The target was 5-hydroxyisourate hydrolase from Alphaproteobacteria.

Target sequence: MAEGRLTTHVLDTARGMPAAGVKIMLYRISGQSHRKIAEVVTNADGRTDAPLLAGAKLTTGSYELVFGAGDYLRASGQAGEGVLFLDEIPIRFGVPDAGAHYHVPLLISPFAYSTYRGS

Starting minibinder: SKEFKKELFDILLDEMKNSKDEALERIAKLVMDDFFEFYENGEYTKEEAKEQFEIQLEILKEMRNQ

Co-folded model of the target and the binder:
């Protein structure tokens, strides 16, 4: 059986390139409670150097990825100071099969975001 | 398979045929690679991968047009 894993990829749709330097926090969700289980920064390809979770660490349940898009948009010259329309972007999702691959990418611009996933 | 990747690439080319937006094309290729991987890993059928890729291409176009 293939071992499960959780991966992500952040793409800057306004500049047409991967979004490097985006902070990503991963939480396990239980009811109203959030437990932070990982914190990483995207590399030059807009990916993480290793899966966010792999093997036995990926269990069934609810998770949330939180992307620090605002800091990225400011650093890349796409946003100014102050309150941003898109700042922290949360994506909550479920893992029904711990043996599966979950790739949860994020497409961003200053005005919109999109995500997609296969299961 | 190399043949399925070509099928996805042909969808990309068709969607971009009237566009000179190089940035859109670059991002679309990265998105295409995701859907190819979803098929190769057994997460999507060929039809699901093509359908979802087409949807994401339309979303990309809208995100760039504002």
């Amino acid at each position: 059986m293939a071992e499960g894993r959780l991966t992500t990829h952040v793409l800057d749709t306004a500049r047409g390139m991967p979004a490097a330097g985006v902070k990503i926090m991963l939480y396990r969700i239980s009811g109203q409670s959030h437990r932070k289980i990982a914190e990483v920064v995207t590399n030059a390809d807009g990916r993480t150097d290793a899966p966010l979770l792999a093997g036995a660490k990926l269990t069934t349940g609810s998770y949330e990825l939180v992307f620090g898009a605002g800091d990225y948009l400011r650093a890349s010259g796409q946003a100014g100071e102050g309150v941003l329309f898109l700042d922290e972007i949360p994506i909550r999702f479920g893992v029904p099969d711990a043996g599966a691959h979950y790739h949860v990418p994020l497409l961003i611009s200053p005005f919109a975001y999109s995500t997609y996933r296969g299961s | 398979s190399k043949e399925f990747k070509k099928e996805l690439f042909d969808i990309l080319l068709d969607e971009m045929k009237n566009s000179k937006d190089e940035a859109l094309e670059r991002i679309a290729k990265l998105v295409m690679d995701d859907f190819f991987e979803f098929y190769e890993n057994g997460e999507y059928t060929k039809e699901e991968a093509k359908e979802q890729f087409e949807i994401q291409l339309e979303i990309l176009k809208e995100m760039r047009n504002q």

All structures were computed rather than measured, so every effect on binding is a prediction.

## Ile27Tyr and Glu37Trp

In the binder's second helix, Ile27 lay against target Leu11, Thr13, Gly16 and Met17, while Glu37 had no lasting partner. Ile27Tyr with Glu37Trp made predicted binding weaker, and the starting design remained the template. The mutant could not be placed reliably on the target. Tyrosine may have been too bulky for this patch, though the tryptophan could also have been responsible.

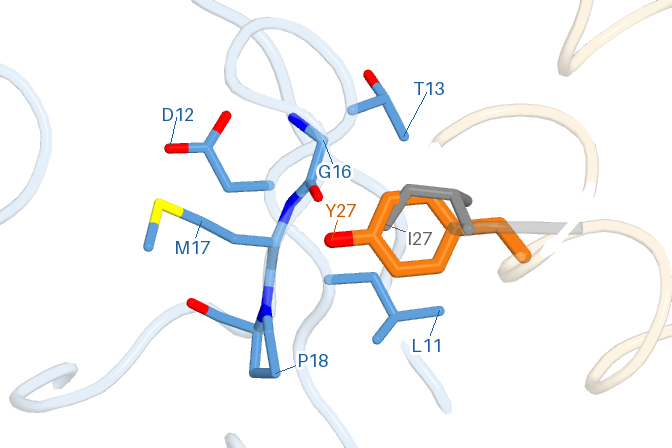
Ile27Tyr, with the old side chain in gray, the new one in orange, and target residues including Leu11, Thr13 and Met17 in blue. Each close-up shows one of several predicted models, with close polar atoms joined by dashes; only those that persist from model to model count as bonds in the text.

## Ile27Gln and Asp34Thr

Ile27Gln put a polar group at the same patch, and Asp34Thr removed a carboxylate that hydrogen-bonded to target His103 and Tyr116. The prediction flagged a possible loss of affinity, and the pair was dropped. No trustworthy binding mode emerged. Burying an amide and losing hydrogen bonds were both plausible costs.

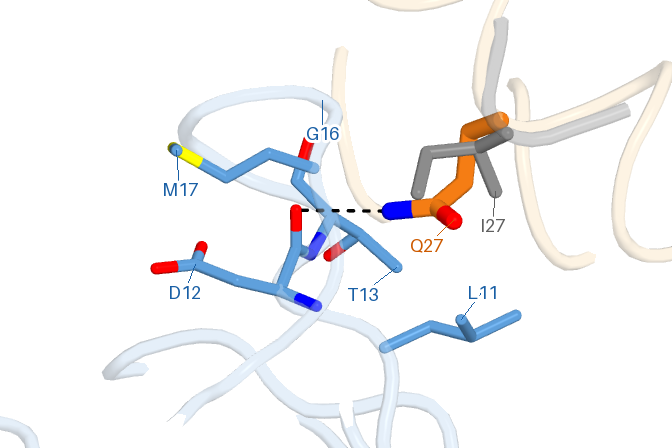
Ile27Gln beside target Leu11, Thr13, Gly16 and Met17.

## Glu43Met and Tyr44Lys

In the binder's loop after helix 2, Glu43 touched target His101 and Ser119, while Tyr44 rested on target Arg117 and Gly118 and hydrogen-bonded to the Arg117 backbone. With Glu43Met and Tyr44Lys, the complex was expected to be as stable as before, so the template stood.

The methionine kept the glutamate's partners and added target Gly118, and the lysine preserved the backbone bond. Elsewhere, binder Gln56 lost its hydrogen bond to target Ser114, so small gains and losses may have cancelled.

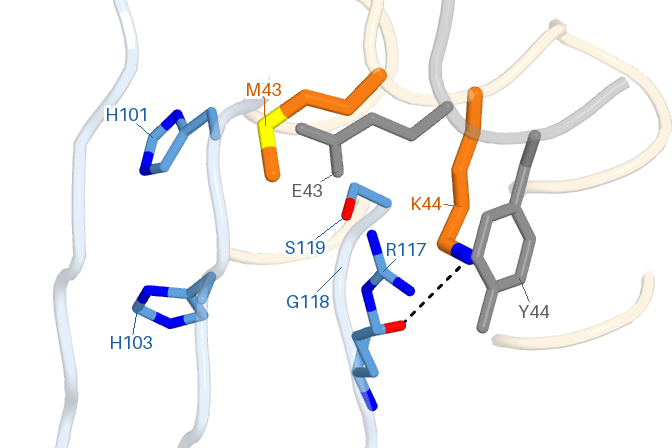
Glu43Met and Tyr44Lys with target His101, Arg117, Gly118 and Ser119.

## Asp34Leu and Glu43Ser

Asp34Leu removed the acid bonded to target His103 and Tyr116, and Glu43Ser shortened the side chain touching target His101 and Ser119. The pair was predicted to be neutral for binding and was not kept. The leucine met target Pro105, while the serine touched target Gly118 and hydrogen-bonded to Ser119. New bonds at the target's C-terminus perhaps made up for those the aspartate had supplied.

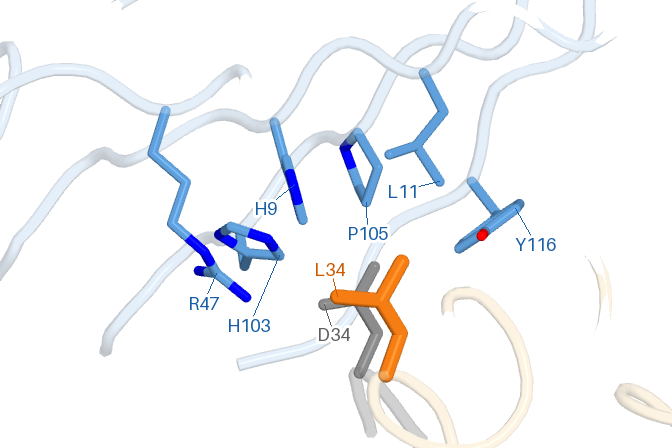
Asp34Leu among target His9, Arg47, His103, Pro105 and Tyr116.

## Arg26Ser and Tyr44Val

Arg26Ser and Tyr44Val shortened residues that hydrogen-bonded to the target backbone, the arginine at Arg15 and Gly16 and the tyrosine at Arg117. Modelled binding was likely on par with the template, which stayed. The mutant's placement was uncertain, so contacts could not explain this tolerance.

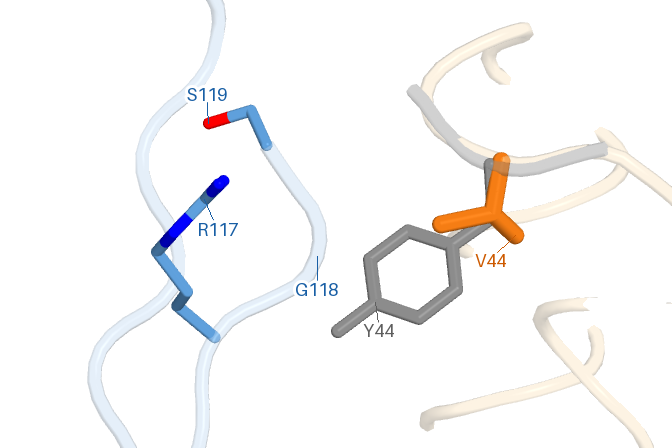
Tyr44Val near target Arg117, Gly118 and Ser119.

## Arg26Glu and Ile27Val

Arg26Glu reversed the charge facing the backbone of target Arg15 and Gly16, and Ile27Val trimmed the side chain on the target's Leu11 patch. Together they made no appreciable difference to predicted binding and were not adopted. With no dependable model of the complex, the reason remained open.

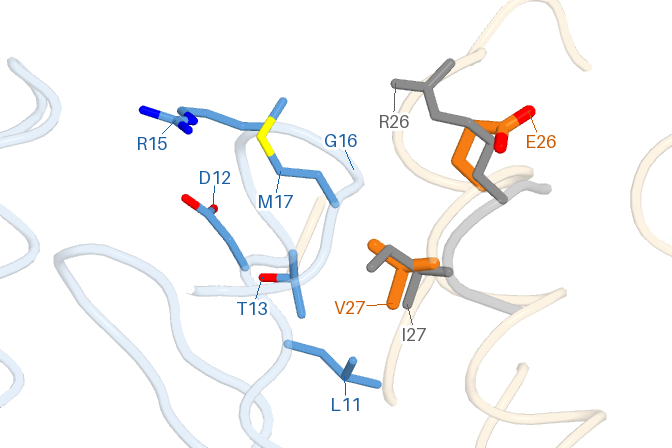
Ile27Val and Arg26Glu alongside target Leu11, Thr13, Arg15 and Gly16.

## Phe38Tyr

Phe38Tyr added a hydroxyl to a ring on helix 2 that lay against target His103, Tyr116, Arg117 and Gly118. The prediction suggested little effect on affinity, and the template kept phenylalanine. The tyrosine covered much the same surface, exchanging target Arg117 for Ser119, while binder Asp34 lost its hydrogen bond to target His103. The shared aromatic ring probably mattered more than the hydroxyl.

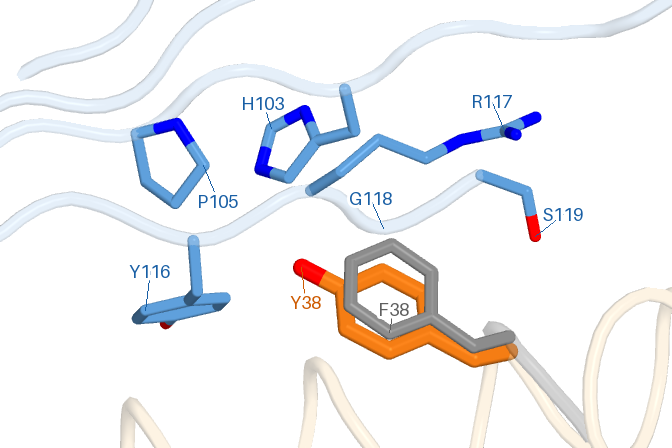
Phe38Tyr with target His103, Tyr116, Gly118 and Ser119.

## Ala23Pro and Phe35Tyr

On binder helix 2, Ala23 grazed target Arg15 and Gly16, and Phe35 leaned on target Tyr116. With Ala23Pro and Phe35Tyr in place, the complex was computed to be about equally stable, and neither was carried forward. Both new residues kept the old contacts, which likely explained the tie.

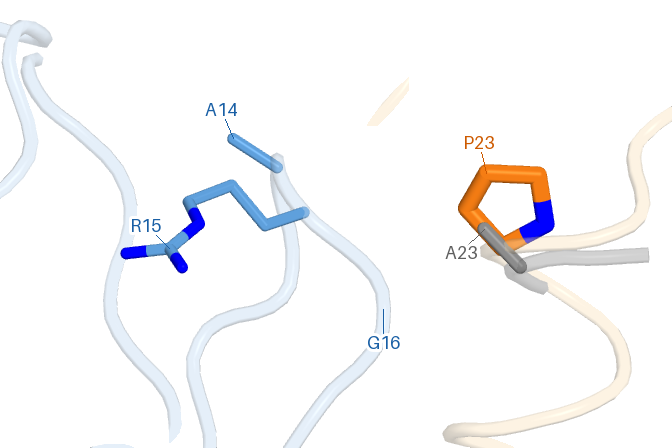
Ala23Pro next to target Ala14, Arg15 and Gly16.

## Ala23Asp and Asn41Leu

Ala23Asp placed an acid at the light contact with target Arg15 and Gly16, and Asn41Leu replaced a helix 2 residue hydrogen-bonded to target His101. These mutations were predicted to be neutral, leaving the template unchanged. The aspartate sat more fully against its neighbours, though without a salt bridge, and the leucine still touched the histidine. Extra packing may have offset the lost bond.

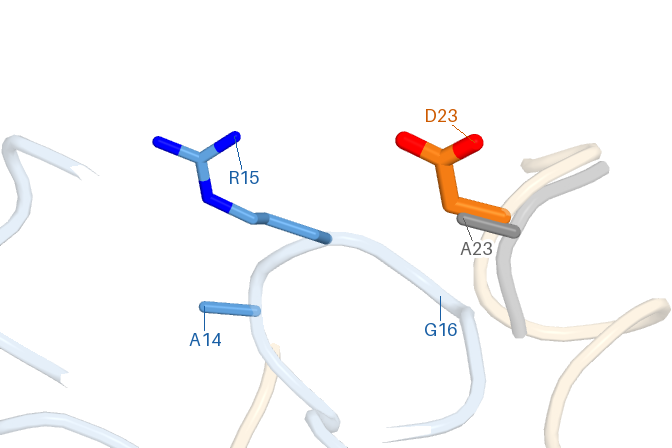
Ala23Asp facing target Ala14, Arg15 and Gly16.

## Arg26Met and Gln66Ala

Arg26Met removed the group bonded to the backbone of target Arg15 and Gly16, and Gln66Ala shortened the binder's last residue, which touched target Phe111. The mutant was expected to bind about as tightly as the template and was set aside. The methionine only brushed target Gly16 and the alanine had no steady partner, suggesting that the original contacts contributed little.

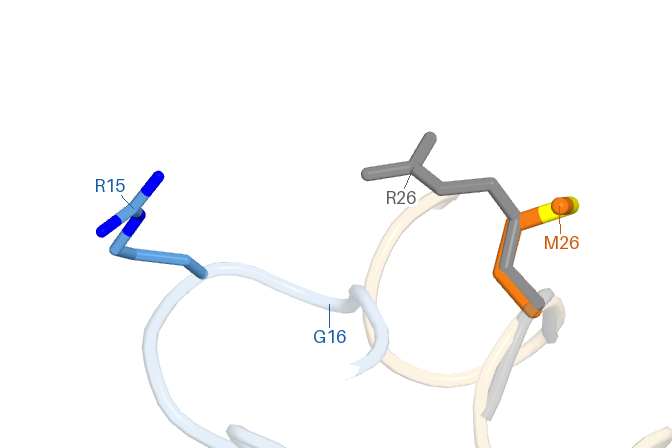
Arg26Met beside target Arg15 and Gly16.

## Tyr44Lys

Tyr44Lys, this time alone, replaced the loop tyrosine that lay on target Arg117 and Gly118. It made predicted binding much stronger, and the mutant became the template.

The lysine reached target Ser119. Binder Asp34 left target Tyr116 and gained a hydrogen bond to His9, while binder Phe35 and Phe38 picked up target Gly118 and Ser119, respectively. A flexible, positive side chain may have suited the target's C-terminus and let helix 2 settle differently. The same lysine had brought no predicted gain alongside Glu43Met, so its benefit apparently depended on the surrounding sequence.

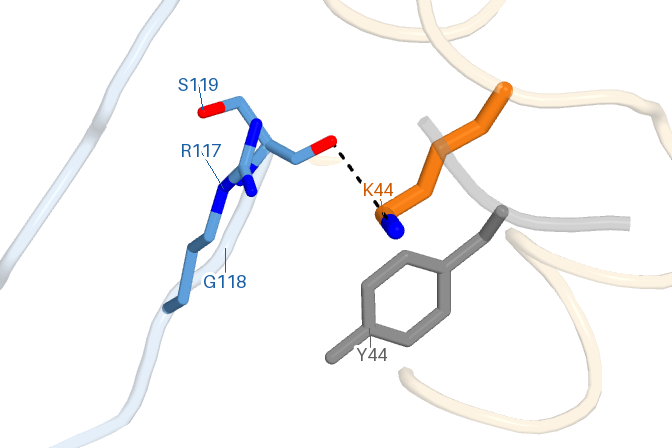
Tyr44Lys with target Arg117, Gly118 and Ser119.

## Val31Thr

Val31Thr swapped a methyl for a hydroxyl at a helix 2 position that now only skimmed target Leu11 and Tyr116. The calculation flagged a possible affinity loss, so valine stayed. The threonine lightly touched the same residues and target Leu107. Although binder Asp34 gained packing, Phe35 and Phe38 lost their recent contacts, and binder Glu43 lost a salt bridge to target Arg5. A hydroxyl in these nonpolar surroundings may have shifted the helix.

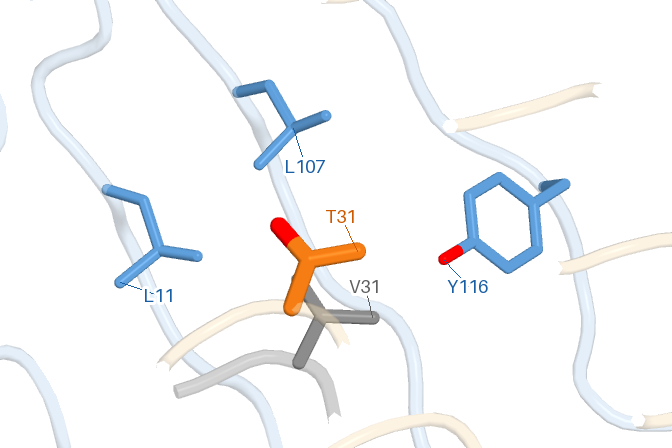
Val31Thr among target Leu11, Leu107 and Tyr116.

## Ile27Val and Gln56Pro

Ile27Val shortened the side chain on target Leu11, Thr13, Gly16 and Met17, and Gln56Pro changed a helix 3 residue touching target Tyr116. The pair was predicted to benefit binding, and both entered the template.

The valine kept all those partners except Met17. The proline stayed against target Tyr116, where binder Ile59 joined it, while binder Arg64 lost its bonds to the backbone of target Thr13 and Ala14. Proline can bend a helix and may have improved the fit, but neither mutation was tested alone.

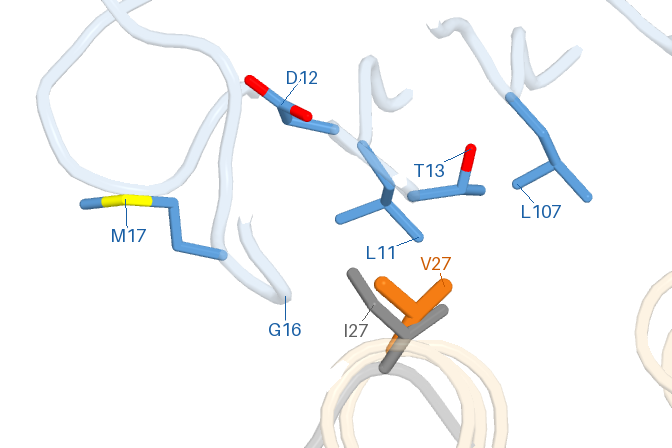
Ile27Val near target Leu11, Thr13, Gly16 and Met17.

## Asp34Ala and Ile59Gln

Asp34Ala removed an acid that now hydrogen-bonded to target His9 and His103 and formed a salt bridge with Arg47. Ile59Gln made a helix 3 contact with target Tyr116 polar. The mutant was predicted to bind far more loosely than the template and was discarded. It had no convincing placement. Losing the aspartate's polar network was a likely cause, although the glutamine may have contributed.

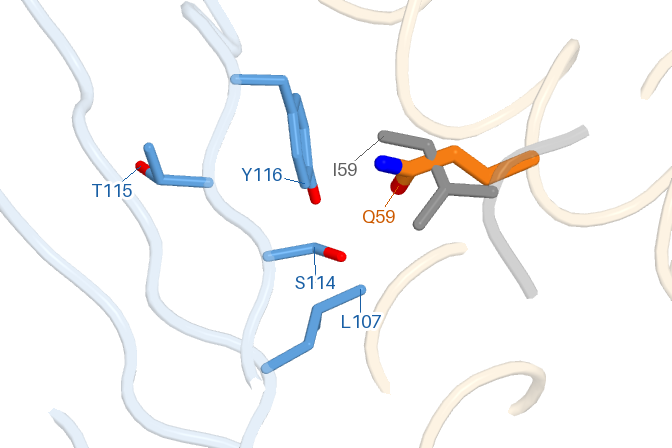
Ile59Gln, laid onto the template's pose, near target Leu107, Ser114 and Tyr116.

## Asp34Thr and Glu37Val

Asp34Thr replaced the same partner of target His9, His103 and Arg47, and Glu37Val removed a nearby acid in faint contact with that arginine. They made predicted binding much weaker, and the template stood. No reliable complex was obtained. Threonine can hydrogen-bond but carries no charge, so the target's arginine may have been left without a counterion. Leucine at binder position 34 had been tolerated, but with Glu43Ser and before this network formed.

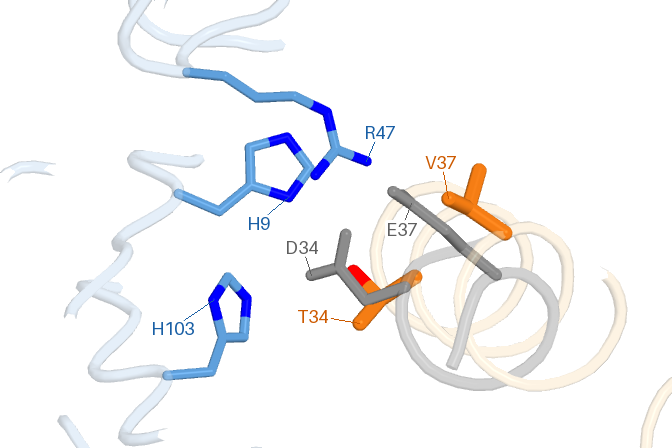
Asp34Thr and Glu37Val, laid onto the template's pose, with target His9, Arg47 and His103.

## Ala49Val and Met63Thr

Ala49Val altered a helix 3 residue with no consistent target contact, and Met63Thr shortened a residue in the binder's tail that lay on target Thr13 and Leu107. The prediction pointed to a possible affinity gain, and both mutations joined the template.

The valine still had no steady partner and the threonine only grazed target Thr13. However, binder Asn65 now bonded to that residue's backbone and touched target Ala14. A smaller residue may have let the tail settle, though an indirect effect of the valine could not be excluded.

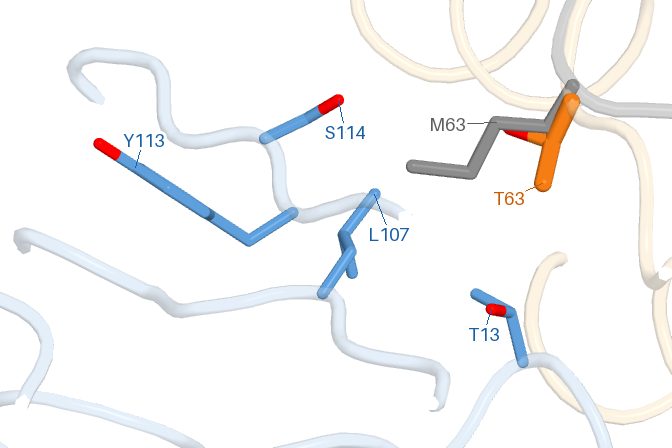
Met63Thr beside target Thr13, Leu107, Tyr113 and Ser114.

## Glu43Met

Binder Glu43 formed a salt bridge with target Arg5 and a hydrogen bond with target His101. With Glu43Met, the complex was expected to remain about as stable, so glutamate was retained. The methionine gave up those polar bonds but still rested on the histidine, which may have been enough in this template.

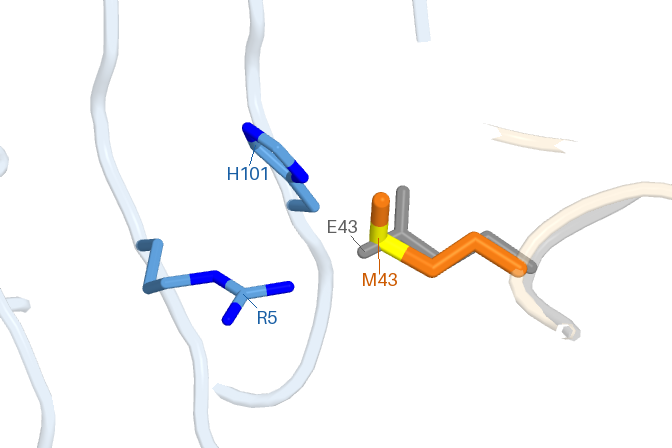
Glu43Met with target Arg5 and His101.

## Arg26Lys and Leu30Phe

Arg26Lys changed the residue bonded to the backbone of target Arg15 and Gly16, and Leu30Phe enlarged a helix 2 contact with target Leu11, Met17 and Pro18. The pair was predicted to be neutral and was not taken up. The lysine touched target Gly16 without hydrogen bonding, the phenylalanine covered target Leu11 and Pro18, and binder Asn65 lost its contacts. The patch seemed to accept either hydrophobic side chain.

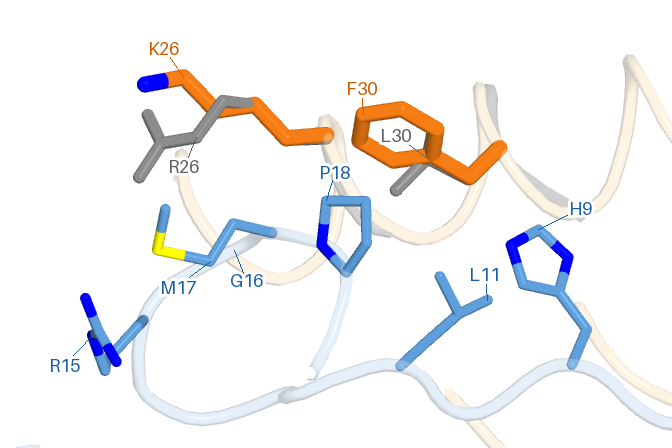
Leu30Phe and Arg26Lys near target Leu11, Gly16, Met17 and Pro18.

## Final design and lessons

The best design carried Ile27Val, Tyr44Lys, Ala49Val, Gln56Pro and Met63Thr. It was predicted to bind far better than the start, with a confidently modelled interface.

Final sequence: SKEFKKELFDILLDEMKNSKDEALERVAKLVMDDFFEFYENGEKTKEEVKEQFEIPLEILKETRNQ

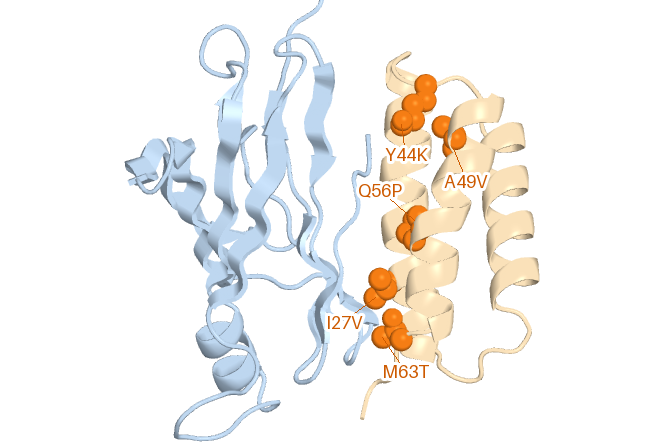
The final complex, with the target pale blue, the binder pale orange and the mutated side chains as orange spheres.

The predictions favored a binder whose second helix matched both nonpolar and polar patches. Binder Val27 and Leu30 covered the surface around target Leu11, an acid at position 34 engaged target His9, His103 and Arg47, and aromatic rings at 35 and 38 met the target's C-terminal stretch. Lysine at binder position 44, beside target Ser119 and with Glu43 retained, gave the only gain traceable to a single mutation. On helix 3, nonpolar Pro56, Ile59 and Leu60 covered target Tyr116 and Leu107.

Binder positions 23, 26, 41 and 66 appeared tolerant, as did 43 in the final template. The predictions argued against a polar residue at 31 and, on evidence from paired mutations only, against bulky or polar residues at 27 and against removing the charge at 34 once its network had formed.